A surface that mixes exposed hydrophobic side chains with charged groups and open backbone poses a chemical problem: a binder must cover the nonpolar parts without leaving the polar ones short of partners. The target here, a thioesterase superfamily protein, presents such a surface across helices and neighboring strands, and the binder is a nanobody. All structures and outcomes below are computed, with each mutation's effect inferred from modelled complexes rather than measured.

Target sequence: MDNGICEAVVKHDKKYDGIYESFHGGLLMTVADSISAFALLTLAGAEAKITTTDMNIRFLAACRTDVRAVARVIKHGRTLAPVAVDLYDMNNVHVAVAQVNYIILKPFNG

Starting nanobody: EVQLVESGGGLVQPGGSLRLSCAASGRTSDINLNGWFRQAPGQEREFVALIKWSIGLTDYSDSAKGRFTISRDNAKNTVYLQMNSLKPEDTGVYFCAAVVYDGVYTMYWGQGTQVTVSS

Predicted starting complex, target first:
């Protein structure tokens, strides 16, 4: 795993849709946090612990399909680890971009 | 704390099937996400499958798609990996993992179960 990339597909469940019958923005944010935490933790050995300090998301287009989320760990800092997340619909339209920042509470093991 | 114990590994011929189990104990209600990984001798541990039960999320590596299925039995706190159409390149130690969230994300690993696909 050369650069902490995690890619996953999340099913669009209409019961969580927002007012315009599209993938709910809050759920897209939940996807971003979950996938980015997973990406960062998979670079860790046993006992790594992280916590989210802040996150932001910019919605670029309505998403009415399943979502493909790609998380990329930007930097393995000693204390801080920013993770970039790009979200695409099934037609490869870029529907959101997010950054999720983590504090590393227990250092990664080599 | 979460403890994970894998079982169900073994020796199987190409084309065969195995069902791996991962029993979780401890703070199982805080498990956010479960996964399966594998490691062949001399290789890095690689992703196989994940499940986030609360939102219906599953995902698979390219090598697992169409052949493997991850599932979860909440009553037993057990995650399964059904592996069909096994190939020699699937040989390795299979580890289950759990991501726990209680304001802090922590990943726990099992000790692994050996899968050998050989004629």

Residues are numbered sequentially along each chain, not by an antibody scheme. At the start, the binder's L33, F37, F47, L50 and M107 gather around the target's helical F38. CDR2 reaches the target strand carrying A8 and V10, while CDR3 pairs with the backbone of target I50. Each mutant is made from, and compared with, the best design so far, and all mutations are in the binder.

The first mutant is L50F/L57I/Y105F/M107N. In CDR2, L50 touches target F38 and L57 touches target V10. In CDR3, Y105 hydrogen-bonds to target D33 and lies against the target's A37, I50 and Y102, while M107 covers target F38 and L41. Predicted affinity falls sharply, and no reliable binding pose emerges. A polar asparagine facing two hydrophobic side chains is a plausible cause, as is crowding at position 50, but the four changes cannot be separated.

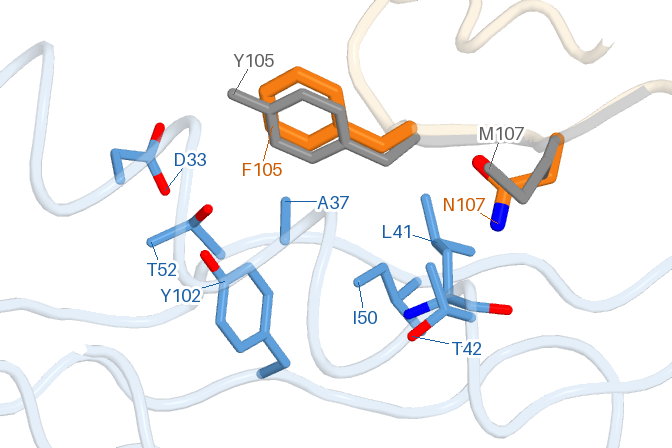
Y105F and M107N, overlaid on the earlier pose near target D33, A37, L41 and I50, with old side chains gray, new ones orange and target residues blue. In every panel, a dashed line is a polar contact in that particular model; the description keeps to bonds found in a majority of the models.

D102A/Y105F/T106S alters three CDR3 residues: D102, which has no lasting target contact, Y105 with its bond to target D33, and T106, which rests on target K49. Predicted affinity is essentially unchanged. F105 keeps the ring's packing and the backbone bond to target I50, S106 still meets K49, and binder T58 gains a backbone bond to target V9. The tyrosine's hydrogen bond thus appears dispensable in this combination. The starting design is retained.

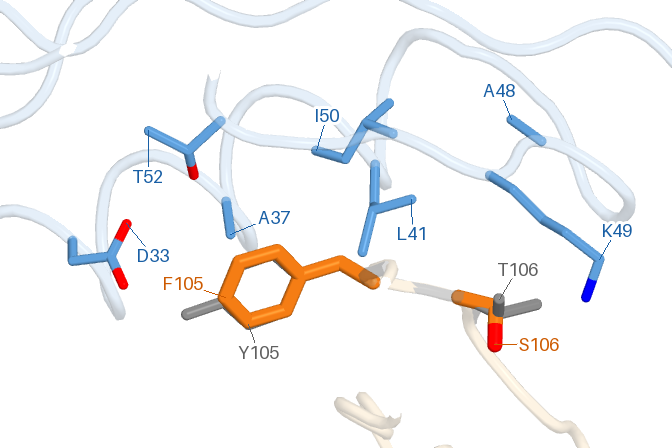
Y105F and T106S beside target D33, A37, K49 and I50.

L57Y replaces only the CDR2 leucine that lies against target V10. Predicted affinity falls. The mutant cannot be placed on the target with confidence, so its contacts are unknown, but a long, rigid phenol may fit poorly where a leucine sat against the strand.

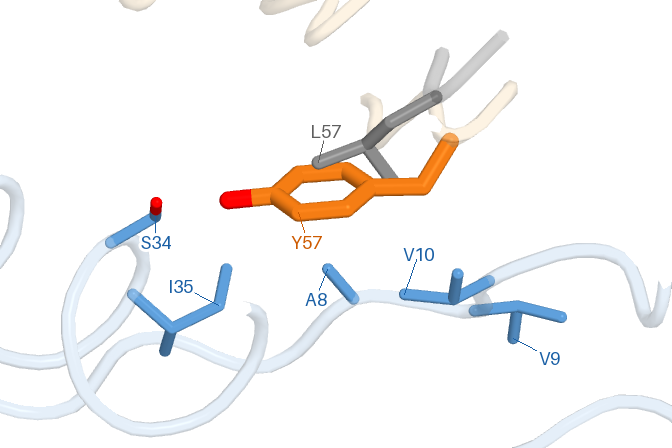
L57Y near target A8, V9, V10 and I35.

In L50M/L57I/D59N/V99I, the original residues touch the target's F38, V10, A8 and L41, respectively. Predicted affinity holds steady. M50 and I57 keep the same partners, N59 adds a hydrogen bond to the backbone of target E7, and I99 reaches F38 as well as L41. These conservative exchanges seem to be tolerated together, though the extra contacts bring no net benefit and none is kept.

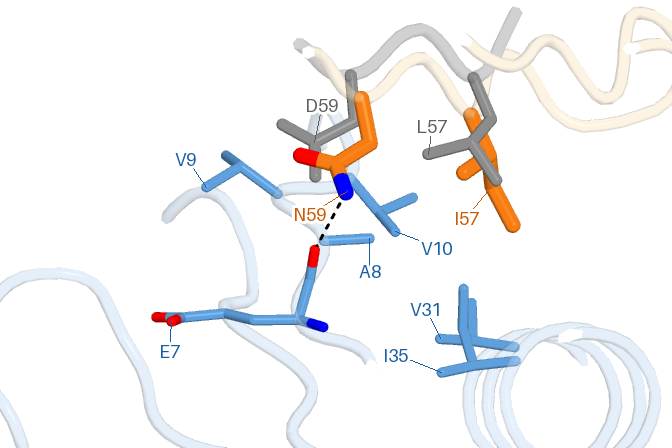
L57I and D59N beside target E7, A8, V9 and V10.

W53S/I55V/M107L removes a CDR2 tryptophan with no stable target contact, shortens I55, which touches target L27, and replaces the methionine over target F38 and L41. Predicted affinity rises, making this the best design so far. S53 remains free of the target, V55 meets both L27 and V31 there, and L107 stays on L41. Backbone hydrogen bonds now join binder G56 to target K11 and binder T58 to target V9. Smaller CDR2 side chains may help this segment pair with the target strand, although no single mutation can be credited.

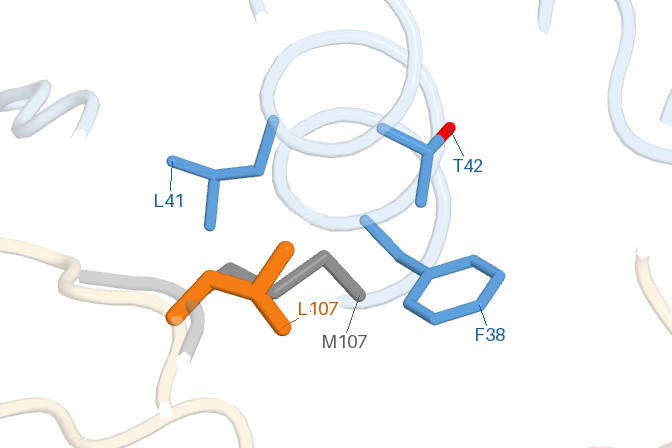
M107L next to target F38, L41 and T42.

N32G/G103D/L107E changes N32 in CDR1, which grazes target S34, G103, whose backbone bonds to target T51, and L107 on target L41. There is a steep fall in predicted affinity, and the model finds no dependable pose. Pressing a carboxylate against leucine would cost hydration with little in return, so L107E is a likely contributor, though the other two mutations may share the blame.

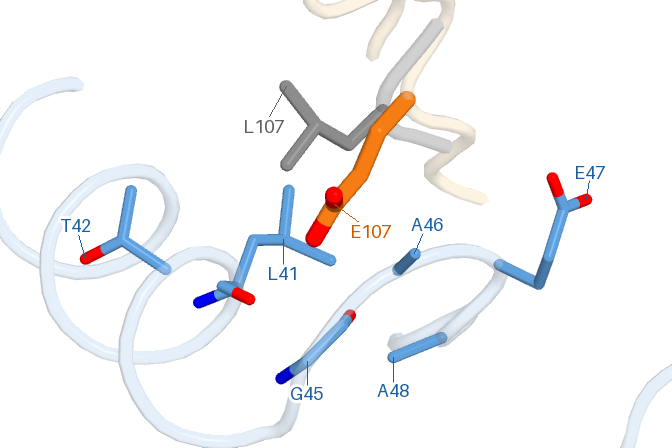
L107E, overlaid on the earlier pose, near target L41, T42, A46 and E47.

D59G deletes the CDR2 side chain that lies against target E7 and A8. Predicted affinity rises markedly, and the mutation is carried forward. G59 itself only brushes those residues, but binder L57 now reaches target V9, and both N32 and L33 in CDR1 engage target S34, the former through a hydrogen bond. Removing the side chain probably lets the surrounding surface settle closer. Relief of repulsion from target E7 may help too, although the earlier mutant with a neutral asparagine here showed no gain.

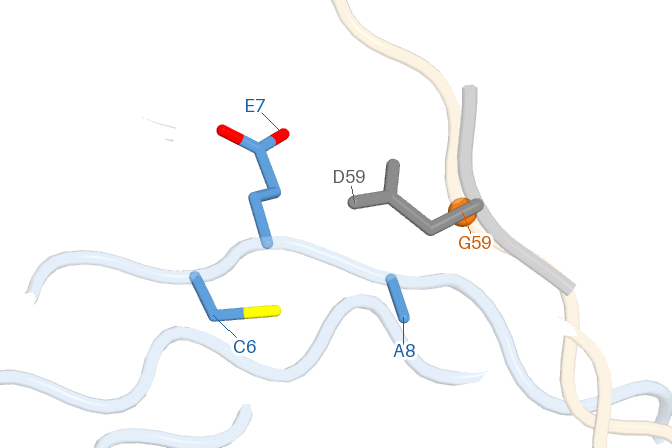
D59G beside target C6, E7 and A8.

Y101H exchanges a CDR3 tyrosine that makes no consistent contact with the target. Predicted affinity stays about level. The histidine is equally uninvolved, as expected for a position outside the interface, and the tyrosine is kept.

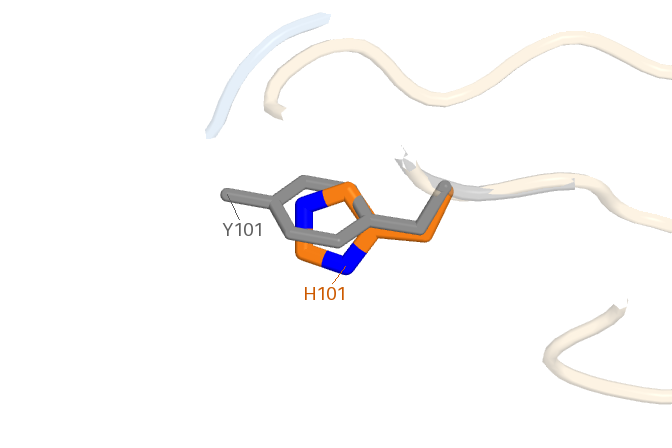
Y101H, with no target residue close enough to be drawn.

L50Y/V99F/G103N/T106I enlarges four residues. L50 touches target A8 and F38, V99 touches target L41, G103 bonds to target T51, and T106 lies on target K49. The result is a fall in predicted affinity. Y50 spreads over the target's V10, S34 and F38, and F99 over its A37, F38, L41 and I50, but the binder shifts. N103 only skims T51, and binder N32 and K52 lose their contacts with target S34. The two new rings may push the binder out of its earlier fit, so that more contacts do not make a better interface.

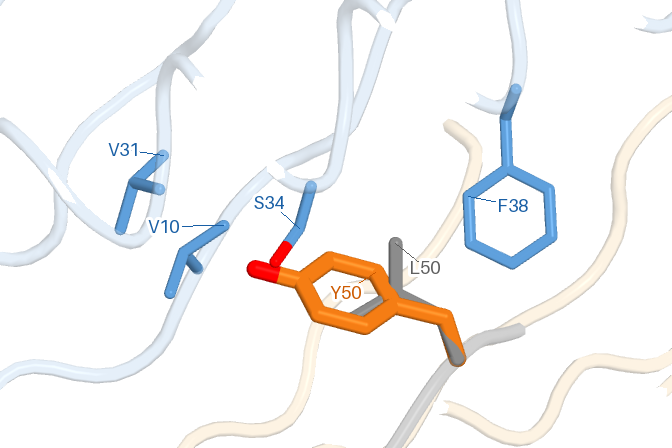
L50Y near target V10, V31, S34 and F38, with the old binder overlaid on the new pose.

N32D/G59D/V104S/T106S alters the asparagine bonded to target S34, the glycine beside target E7 and A8, and two CDR3 residues on target K49, of which V104 also touches target L105. Predicted affinity falls. D32 preserves the hydrogen bond, S104 loses target L105, and S106 makes only light contacts. With aspartate back at 59, binder L33 leaves target S34 and binder L57 leaves target V9. Both contacts arrived with D59G, which points to the reversion as a likely cause.

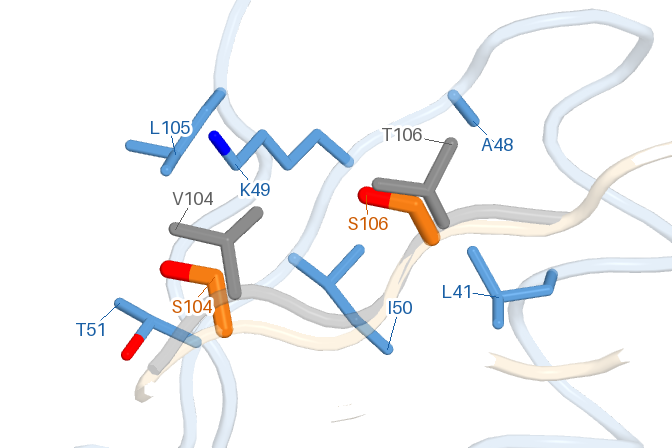
V104S and T106S near target A48, K49, I50 and L105.

G56D/G103N/L107F replaces the glycines whose backbones bond to target K11 and T51, along with the leucine now touching target L41 and T42. No appreciable change in predicted affinity follows. Both backbone bonds survive, D56 adds contact with K11, and F107 extends to target F38. Position 107 apparently has room for a larger hydrophobic group, and neither glycine seems essential. These mutations are not adopted.

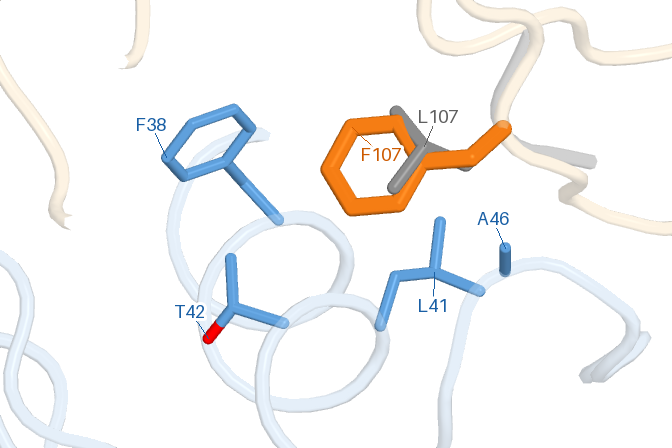
L107F beside target F38, L41, T42 and A46.

In L33F/G59K/Y105R/T106Q, the outgoing L33 touches target S34 and F38, G59 grazes target E7 and A8, Y105 spans the target's D33, A37, I50 and Y102, and T106 meets target K49. Predicted affinity falls a long way. R105 forms a salt bridge with target D33 but gives up the packing against I50 and Y102, and K59 hardly reaches target E7. F33 loses target S34, while framework F37 loses target F38 and T42. Complementary charge does not appear to make up for the disturbed hydrophobic packing.

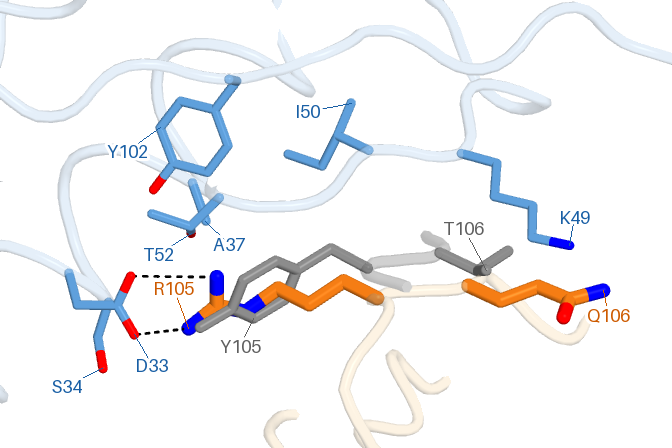
Y105R and T106Q near target D33, A37, K49 and I50.

G59D/D102N/L107M changes the glycine next to target E7 and A8, the noncontacting D102, and the leucine on target L41 and T42. Here predicted affinity falls. N102 makes no lasting contact, and M107 trades T42 for target F38. D59 lies against E7 and A8, and binder L57 again loses target V9. This repeated loss suggests that the aspartate holds CDR2 off the strand, although the return of methionine may also matter.

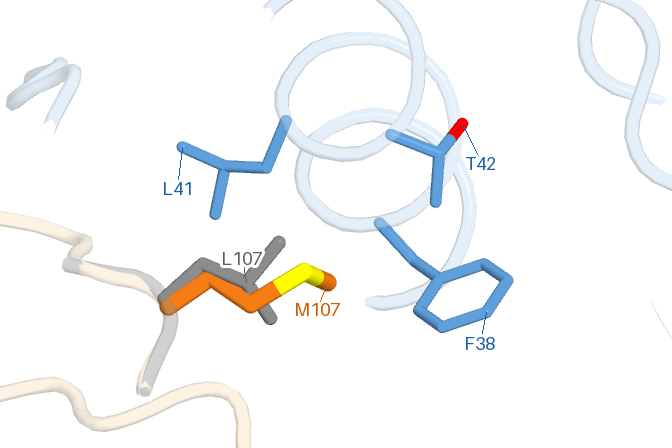
L107M beside target F38, L41 and T42.

L57F/T58W/G59W/Y105F places aromatic residues along CDR2, where L57 touches target A8, V9 and V10, T58 pairs with the V9 backbone, and G59 lies near E7. It also removes the hydroxyl that binder Y105 offers to target D33. Predicted affinity falls heavily. The new CDR2 rings all find contacts, and W59 bonds to the E7 backbone, yet binder N32, L33 and K52 all lose target S34. Since Y105F was tolerated in an earlier combination, the likelier explanation is that CDR2 bulk props the binder away from the helix.

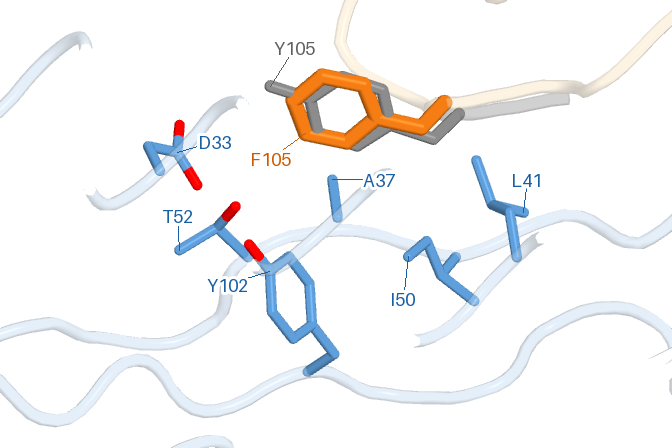
Y105F near target D33, A37, I50 and Y102.

N32G/G59I/L107V removes the side chain bonded to target S34, adds a branched one beside target E7 and A8, and shortens the leucine on target L41 and T42. The fall in predicted affinity is large. G32 has no steady contact, V107 keeps only L41, and I59 meets the target's A8, V10 and V31. The binder moves, and its G56 loses the backbone bond to target K11. Bulk at 59 may again disturb the fit, compounded by the contacts lost at 32 and 107.

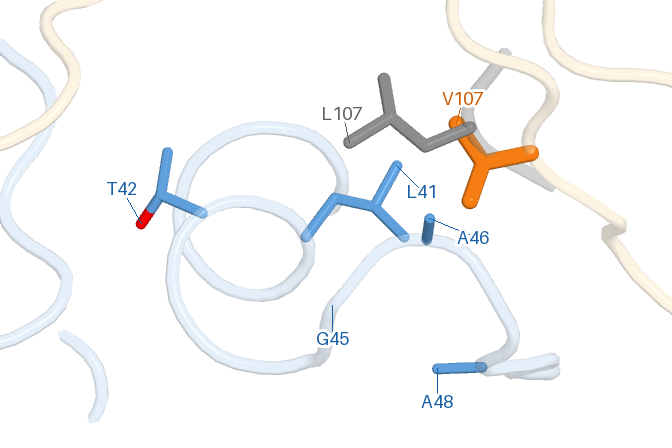
L107V near target L41, T42, A46 and A48.

N34W/V104S/Y105T/T106S enlarges a CDR1 residue with no steady target contact and trims three in CDR3. V104 touches target K49 and L105, Y105 spans the target's D33, A37, I50 and Y102, and T106 rests on target K49. Predicted affinity rises, and all four mutations are kept. W34 only grazes target F38, the two serines remain near K49, and T105 retains just its packing and backbone bond with target I50. The binder shifts, bringing framework E44 and F47 against target M1 and C6, respectively, while binder N32 loses its bond to target S34. The local contacts do not explain the gain. The smaller CDR3 residues and the tryptophan may together permit a better overall seating.

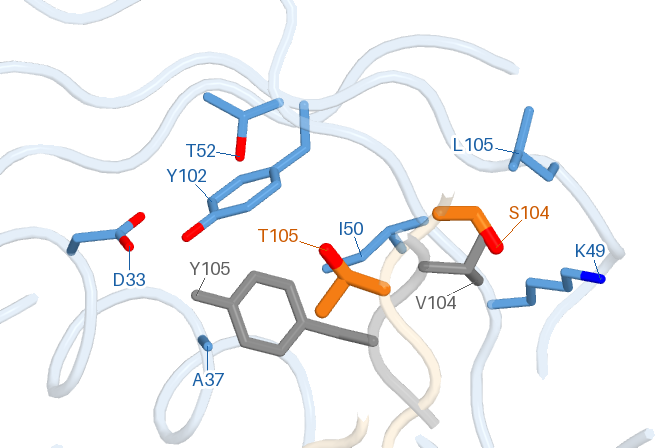
Y105T and V104S near target D33, K49, I50 and L105.

This mutant is the best design overall. It carries N34W/W53S/I55V/D59G/V104S/Y105T/T106S/M107L, its modelled interface is confident, and its predicted affinity is far above that of the start.

Final nanobody: EVQLVESGGGLVQPGGSLRLSCAASGRTSDINLWGWFRQAPGQEREFVALIKSSVGLTGYSDSAKGRFTISRDNAKNTVYLQMNSLKPEDTGVYFCAAVVYDGSTSLYWGQGTQVTVSS

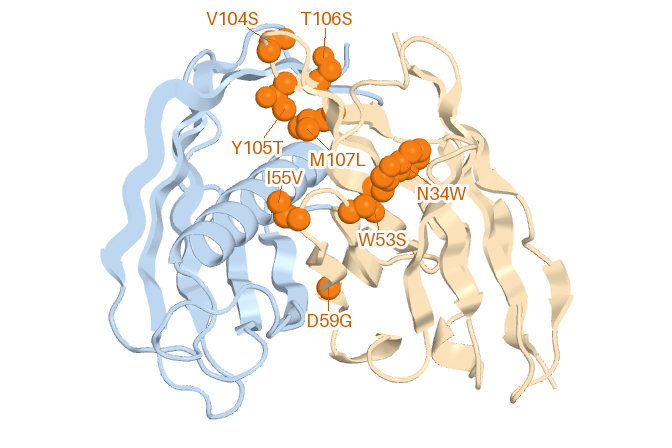
The final complex, with the target pale blue, the binder pale orange and side chains that differ from the start shown as orange spheres.

The predictions favor a hydrophobic center flanked by backbone pairing on two sides. Target F38 is enclosed by binder L33, F37, F47, L50 and V99, and target L41 is covered by binder L107 and W109. On one side, binder T58 and Y60 pair with target K11 and V9, a register two residues along from the earlier one, while binder V55 and L57 cover target L27 and V10. On the other, binder T105, L107 and W109 pair with target I50, A48 and A46. At the rim, binder D62 and K65 form salt bridges with target R68 and D66, although binder E1 and D62 also lie near like charges on target E47 and E7.

The clearest predicted preference, supported by a single mutation, is for glycine at binder position 59. The models also favor aliphatic residues at 50, 55, 57 and 99 and a hydrophobic residue such as leucine at 107. They accept small polar residues at 104 to 106 alongside W34, with no need for a bond to target D33. They disfavor tyrosine at 57 and, on evidence from combined mutations only, restored or bulky side chains at 59, rings at 50, arginine at 105, and polar or charged residues at 107.